# Reading the interface between a minibinder and a DUF937 protein

The target is a DUF937 domain-containing protein from Hyphomicrobiales, and the sequence used here may be just one domain of it.

Target sequence: MGLLDGIIGGAIGVEIATLINGYIEKRGGLQNVVADFEKGGYGDKVKSWIGTGPNMPITAEQVQQTLGSDRMKELGNKFGIPMDKVAAQLAEYLPKAIDKVTPEGKLPTDKS

The site is mostly helical, a hydrophobic surface with charged residues around it. The binder has 83 residues in four helices and lays its first helix along that surface.

Starting binder: SNKMLDAILLVIFLVIVAAAIERGEMTPEELREIKRNAAKAVKDIGADELREVLEDGREHGMSDSRYNRIKSLIDDIIAEANQ

The two are predicted to dock like this:
């Protein structure tokens, strides 16, 4: 937890947030990302990240559940580094990335 | 799609690996095994998806130093997958 927490929480965190922003654009906008989390059962959490109030936390396990846990296990087994660190980085930075692209507390492309 | 999300997860893992290399926390044997295993994952994910995620990271503010190291890892992994 010591050295990896320091690296992950510092310089690496900026790059992980960057990758999340790119994913949102590739997904076709935040509306589709929201739908993914609603299907996973975490709609209340994603709504809190969009809203102007406090962000509800999400855990690494909940991120893994949303993103397909069998694939995460396969990647973890093959690399010998716990993929829970990858999921933890997503759990930390995903709310921040969504909050950053929703400054008015609503979906930015909600016109219809 | 699942392929693009898998690619993002793999690139995030490679960021962690790159940081470990920069801190001297990675042996040559560990790196070789990571590349070999990642090459198997690339066959399912796709080399194009991996490169696309990397280039999106560059466009959204990844430093040149980090981009070059991740690109070198991805190039090696794709070459291994083609063996």

All structures and effects on binding described here are computed predictions, and none was measured in a laboratory. Each design mutates the running best, initially the starting binder, and is compared with it.

## Helix 1 and the hydrophobic surface

The first design is F13Y, at a binder phenylalanine that rests against target Ile81 and Val86. The predicted effect is positive, and F13Y is carried forward. Tyr13 keeps both contacts and adds target Pro82. Tyrosine probably suits this spot because it preserves the ring while reaching a little farther along the target's loop.

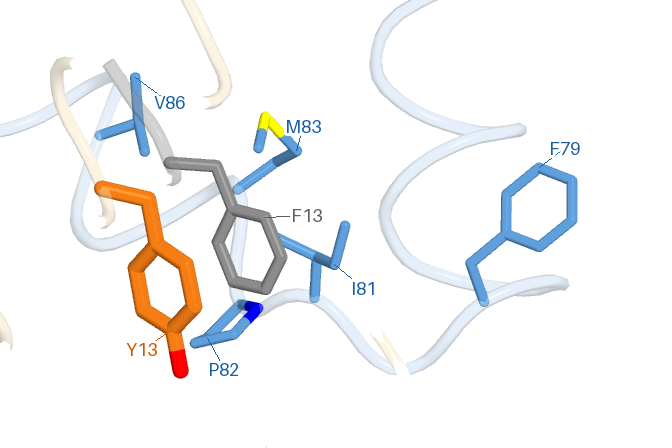
F13Y, with the old side chain in gray, the new one in orange, and target residues including Ile81, Pro82 and Val86 in blue. In every panel, a dashed line is a polar contact in that particular model; the text follows the consensus of the predictions, so the two can differ.

Next door, I12F replaces a binder isoleucine nestled among target Ile16, Leu19, Val86 and Leu90. Computed binding goes down. Phe12 retains these partners and adds target Gln89, so touching more is not enough. A rigid ring may fit this space less comfortably than a branched aliphatic chain.

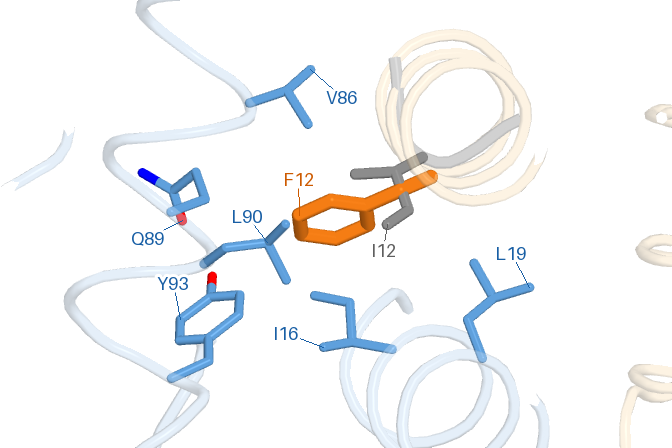
I12F among target Ile16, Leu19, Val86, Gln89 and Leu90.

I16W changes binder Ile16, which lies against target Lys85 and Gln89. This design is a poorer predicted binder. Trp16 keeps Lys85 but loses Gln89, suggesting that the broad indole cannot settle where isoleucine does.

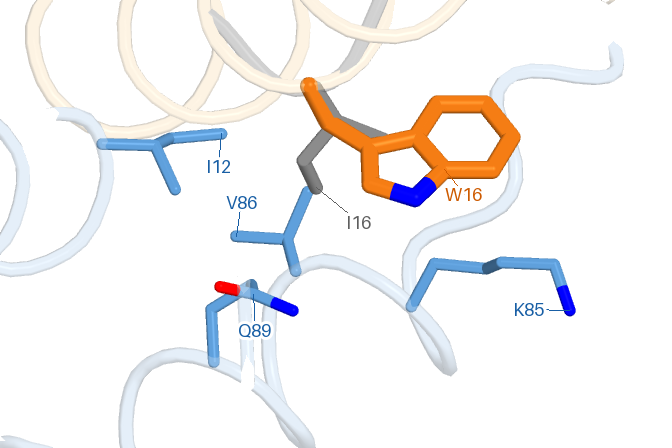
I16W beside target Lys85, Val86 and Gln89.

## Helix 1 and the helices around it

In I45M+E52H, binder Ile45 on helix 2 only grazes target Leu75, while Glu52 on helix 3 forms a salt bridge with target Lys26. Predicted binding is about the same, so the running best stands. Met45 still just brushes Leu75, and His52 finds no lasting partner. The lost bridge seems to be worth little here, as is common for charge pairs exposed to water.

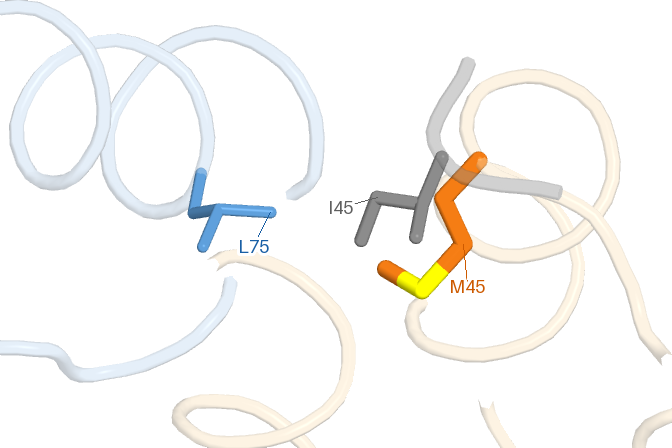
I45M next to target Leu75.

L10F+I12V enlarges binder Leu10, which scarcely reaches target Ile81, and shortens binder Ile12 in its hydrophobic cluster. The design comes out roughly level in the prediction and is not kept. Phe10 now leans on Ile81, while Val12 loses target Leu90 but holds its other partners. A gain may cancel a loss, or both changes may matter little.

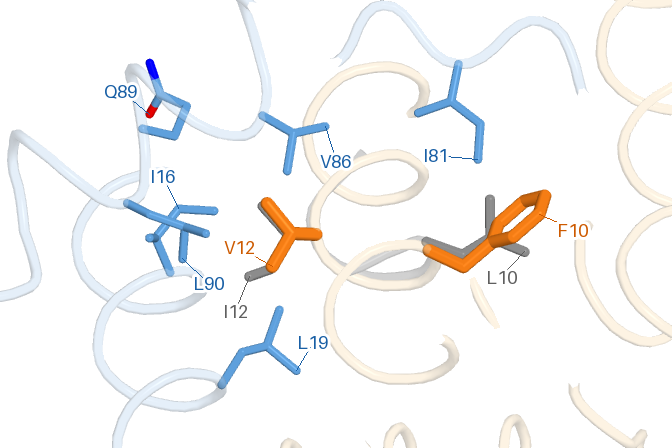
L10F+I12V with target Ile16, Leu19, Ile81, Val86 and Leu90.

L9Y+A19E also stays on helix 1, where Leu9 contacts target Met72, Met83 and Val86, and Ala19 lightly brushes target Ile12. Computed binding hardly moves, and neither mutation is retained. Tyr9 adds target Leu90 and a hydrogen bond to the backbone of target Leu67, and Glu19 settles against target Ile12. Binder His60 loses its backbone hydrogen bond to target Thr18, which might offset those gains.

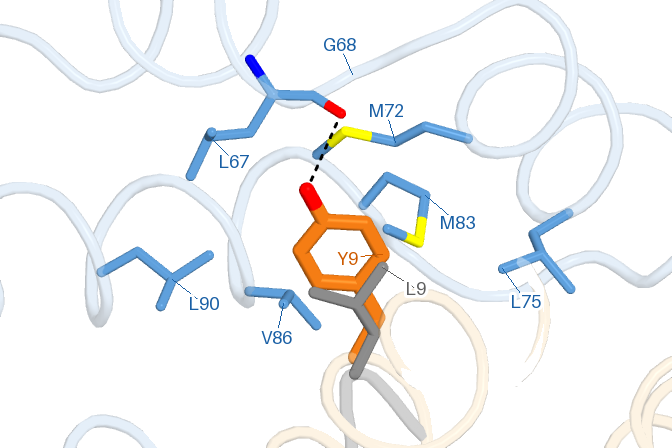
L9Y among target Leu67, Met72, Met83, Val86 and Leu90.

H60Y alters that helix 3 histidine, which both touches target Thr18 and makes the backbone hydrogen bond to it. The predicted effect is neutral, so His60 stays. Tyr60 rests on Thr18 without the bond, which suggests that the bond contributes little.

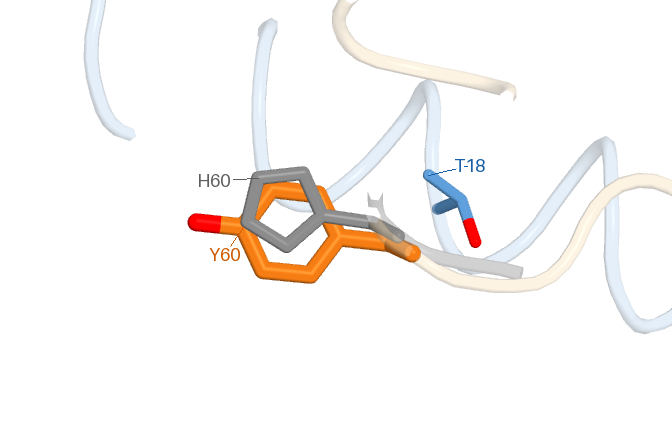
H60Y beside target Thr18.

I16A+R66L trims binder Ile16, the neighbor of target Lys85 and Gln89, and replaces Arg66 on helix 4, which forms a salt bridge with target Glu15. The pair is expected to reduce affinity. Ala16 loses both neighbors and only skims target Leu3, while Leu66 touches Glu15 but cannot pair with its charge. Either loss could be responsible.

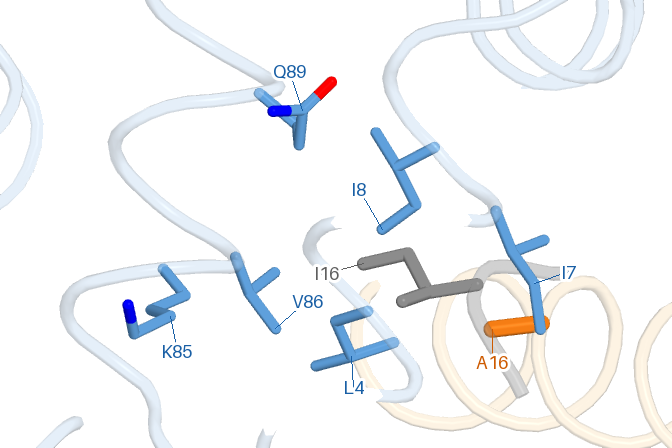
I16A with target Leu4, Ile7, Lys85 and Gln89.

R66E alone reverses the binder's charge in that same bridge to target Glu15. Predicted binding is essentially unchanged, and Arg66 stays. Glu66 remains against Glu15 despite their like charges. The bridge therefore looks dispensable, making I16A the likelier cause of the previous drop, although it is not tested alone.

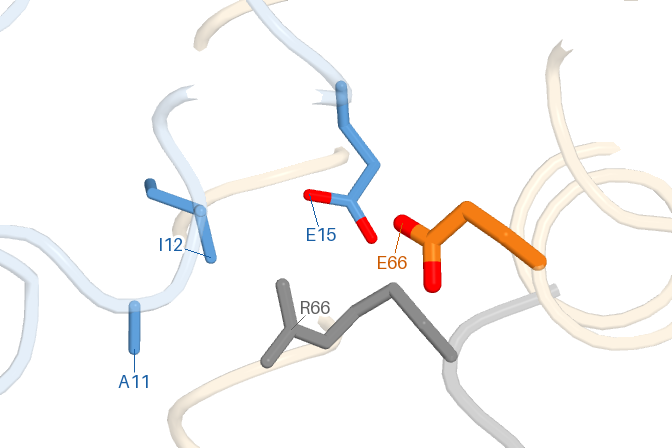
R66E near target Ala11, Ile12 and Glu15.

## Around target Tyr23 and Arg71

N2D+I8L changes the beginning of helix 1, where Asn2 barely reaches target Arg71 and Ile8 sits on target Leu19 and Tyr23. This design comes out ahead in the prediction and becomes the running best. Asp2 forms a salt bridge with Arg71, Leu8 keeps the isoleucine's partners, and binder Leu5 now meets Arg71 too. The new charge pair is an appealing explanation, but leucine's different shape may also help, and the two cannot be separated here.

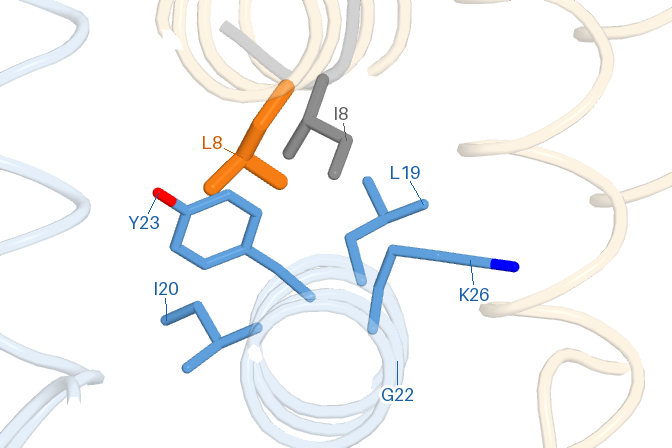
I8L against target Leu19, Ile20 and Tyr23.

V53I adds a carbon to a helix 3 valine that is in marginal contact with target Leu19. It is expected to enhance affinity and joins the running best. Ile53 reaches target Tyr23, as does binder Met4, while binder Leu8 gains target Ile20 and binder Leu9 gains target Leu67. Although some other contacts lapse, the longer side chain plausibly completes a hydrophobic cluster around the tyrosine ring.

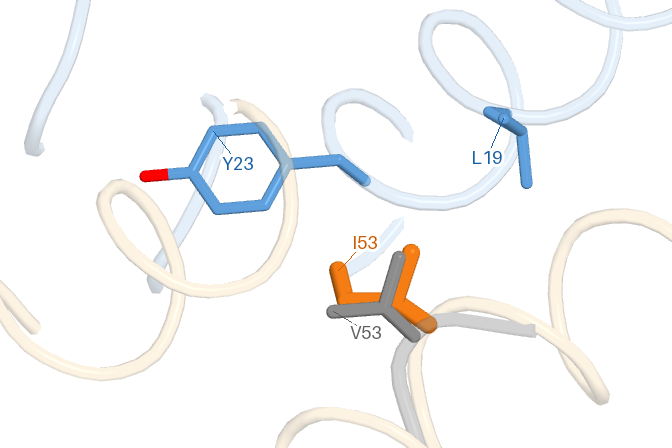
V53I beside target Leu19 and Tyr23.

M4V+M62S shortens two binder methionines: Met4 on target Tyr23, and Met62, in a loop, on target Glu15 and Leu19. Computed binding goes down sharply. The binder shifts position, Val4 meets target Ile24 and Gly29 instead, and Ser62 makes only glancing contacts. Binder Leu5 also leaves Tyr23, and Leu8 leaves Leu19. One or both long side chains probably help seat the binder.

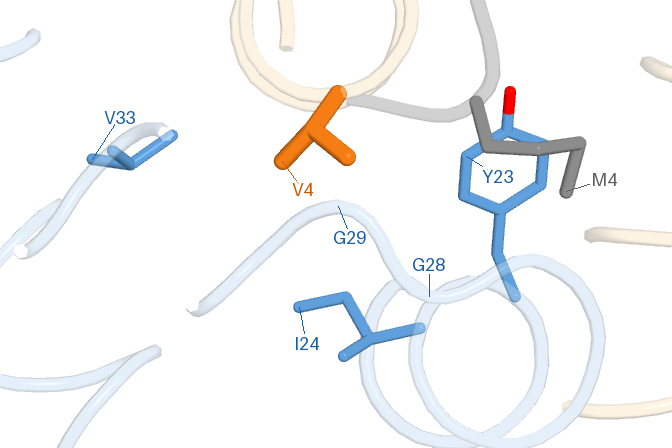
M4V near target Tyr23, Ile24 and Gly29, with the old binder laid onto the new pose.

S1R replaces the binder's first residue, which only brushes target Tyr23 and Asn32. The predicted effect is negative. Arg1 forms a salt bridge with target Glu74 but also presses against the positive Arg71 of the target, and binder Leu8 loses target Ile20. Repulsion may outweigh the new bridge.

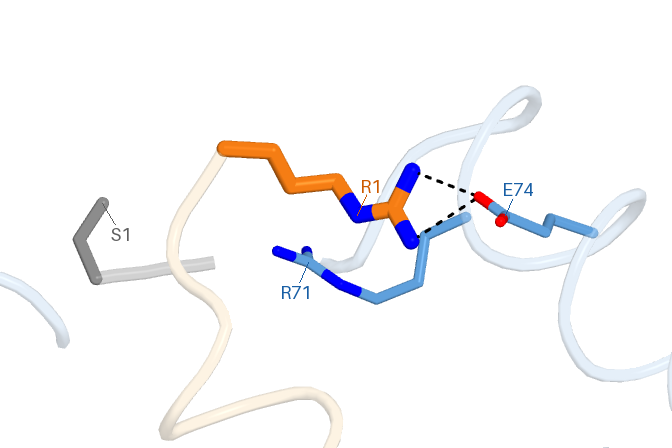
S1R near target Arg71 and Glu74, with the old binder laid onto the new pose.

D6W+Y13F replaces binder Asp6, another salt-bridge partner of target Arg71, and reverts binder Tyr13, which lies on target Ile81 and Pro82. The result is a far poorer predicted binder. Trp6 touches target Arg71 and Leu75 with no charge pairing, while Phe13 keeps the tyrosine's contacts. Losing the acid may be costly, but the design also undoes an earlier predicted gain, so D6W cannot take all the blame.

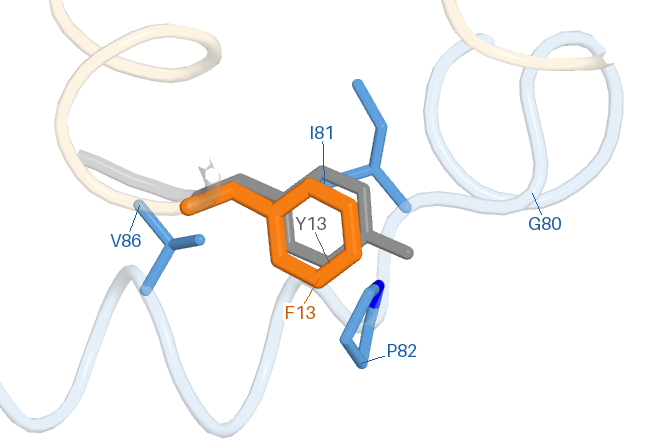
Y13F beside target Gly80, Ile81, Pro82 and Val86.

## The flanks and center of the site

S1Q+A41F changes binder Ser1, loosely beside target Tyr23 and Asn32, and Ala41 on helix 2, which contacts target Phe79. It comes out behind in the prediction. Gln1 has no stable partner, while Phe41 reaches both Phe79 and target Ile81. Contacts along helix 1 rearrange, so the added bulk may nudge the binder out of place, though the glutamine could contribute.

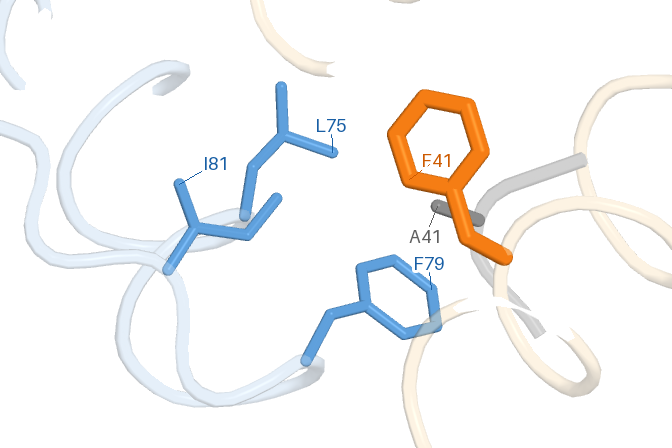
A41F with target Leu75, Phe79 and Ile81.

I12Y+A41H again replaces the alanine on target Phe79, along with binder Ile12, now surrounded by target Ile16, Ile20, Val86 and Gln89. The predicted effect is strongly negative. Tyr12 trades Ile20 for target Leu90, His41 adds target Lys78, and binder Met4, Leu8 and Leu9 each lose a partner. Rings with polar groups may be too large for these positions or costly to bury, consistent with the earlier designs that put a ring at either one.

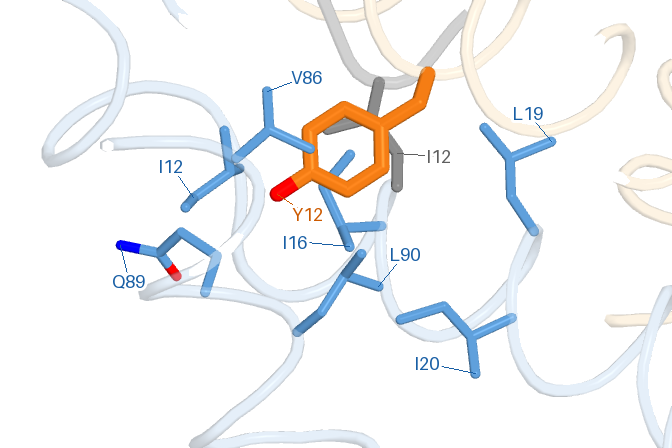
I12Y among target Ile16, Ile20, Val86, Gln89 and Leu90.

E52Y changes a helix 3 glutamate that has no persistent target contact in the running best. It is expected to reduce affinity greatly. Tyr52 lies against target Lys26, while binder Leu8 loses target Ile20 and binder Leu9 loses target Leu67 and Arg71. The local contacts do not explain so large a drop, especially as histidine was tolerated here in an earlier pair.

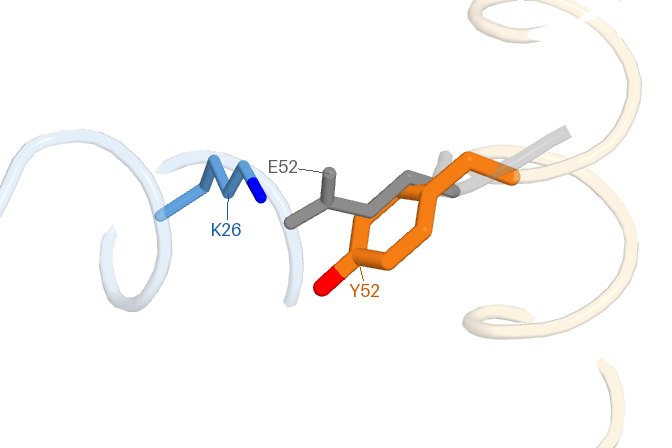
E52Y next to target Lys26.

I12R+G57F puts a charge at binder position 12, amid target Ile16, Ile20, Val86 and Gln89, and a ring at Gly57 on helix 3, which just grazes target Thr18 and Leu19. The design comes out far behind in the prediction. The binder cannot be placed reliably, so there are no new contacts to interpret. A buried charge and crowding at the former glycine are both plausible causes.

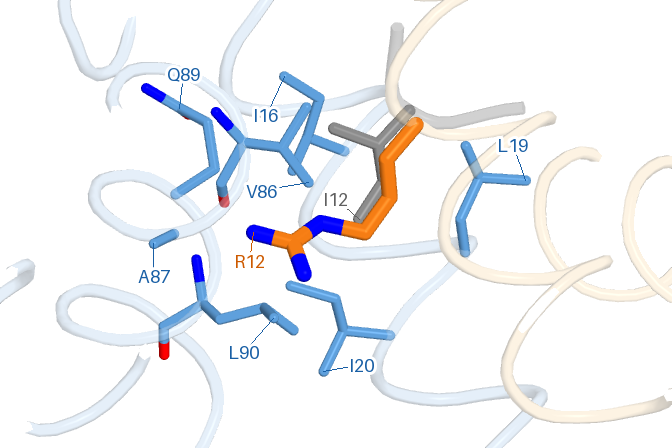
I12R near target Ile16, Ile20, Val86 and Leu90, with the variant laid onto the earlier design's pose.

## The interface as a whole

The best design overall carries N2D+I8L+F13Y+V53I. It is a far better predicted binder than the starting one, and its interface is modelled with confidence.

Final binder: SDKMLDALLLVIYLVIVAAAIERGEMTPEELREIKRNAAKAVKDIGADELREILEDGREHGMSDSRYNRIKSLIDDIIAEANQ

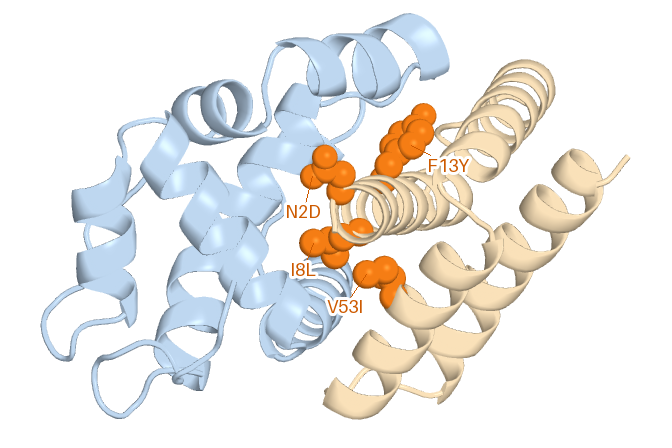
The final complex, with the target in pale blue, the binder in pale orange and the side chains that differ from the start as orange spheres.

The predictions favor an aliphatic face on helix 1, with binder Leu5, Leu8, Leu9 and Ile12 covering the surface from target Ile16 and Tyr23 across to Val86 and Leu90. Isoleucine suits binder positions 12 and 16, and tyrosine at 13 suits the target's Ile81 and Pro82 loop. They also favor enclosing target Tyr23 and Leu19 with hydrophobic side chains, including binder Ile53 and probably Met4 and Met62.

Among the charges, acids at binder positions 2 and 6 appear to suit target Arg71, though that evidence comes from paired mutations. The bridge to target Glu15 seems optional. The predictions argue against rings or arginine at binder position 12, tryptophan at 16, arginine at 1 and tyrosine at 52, and more tentatively against bulk at 41 and 57. On this surface, the computed gains come from small adjustments of shape and charge, while much larger side chains often add contacts without improving predicted binding.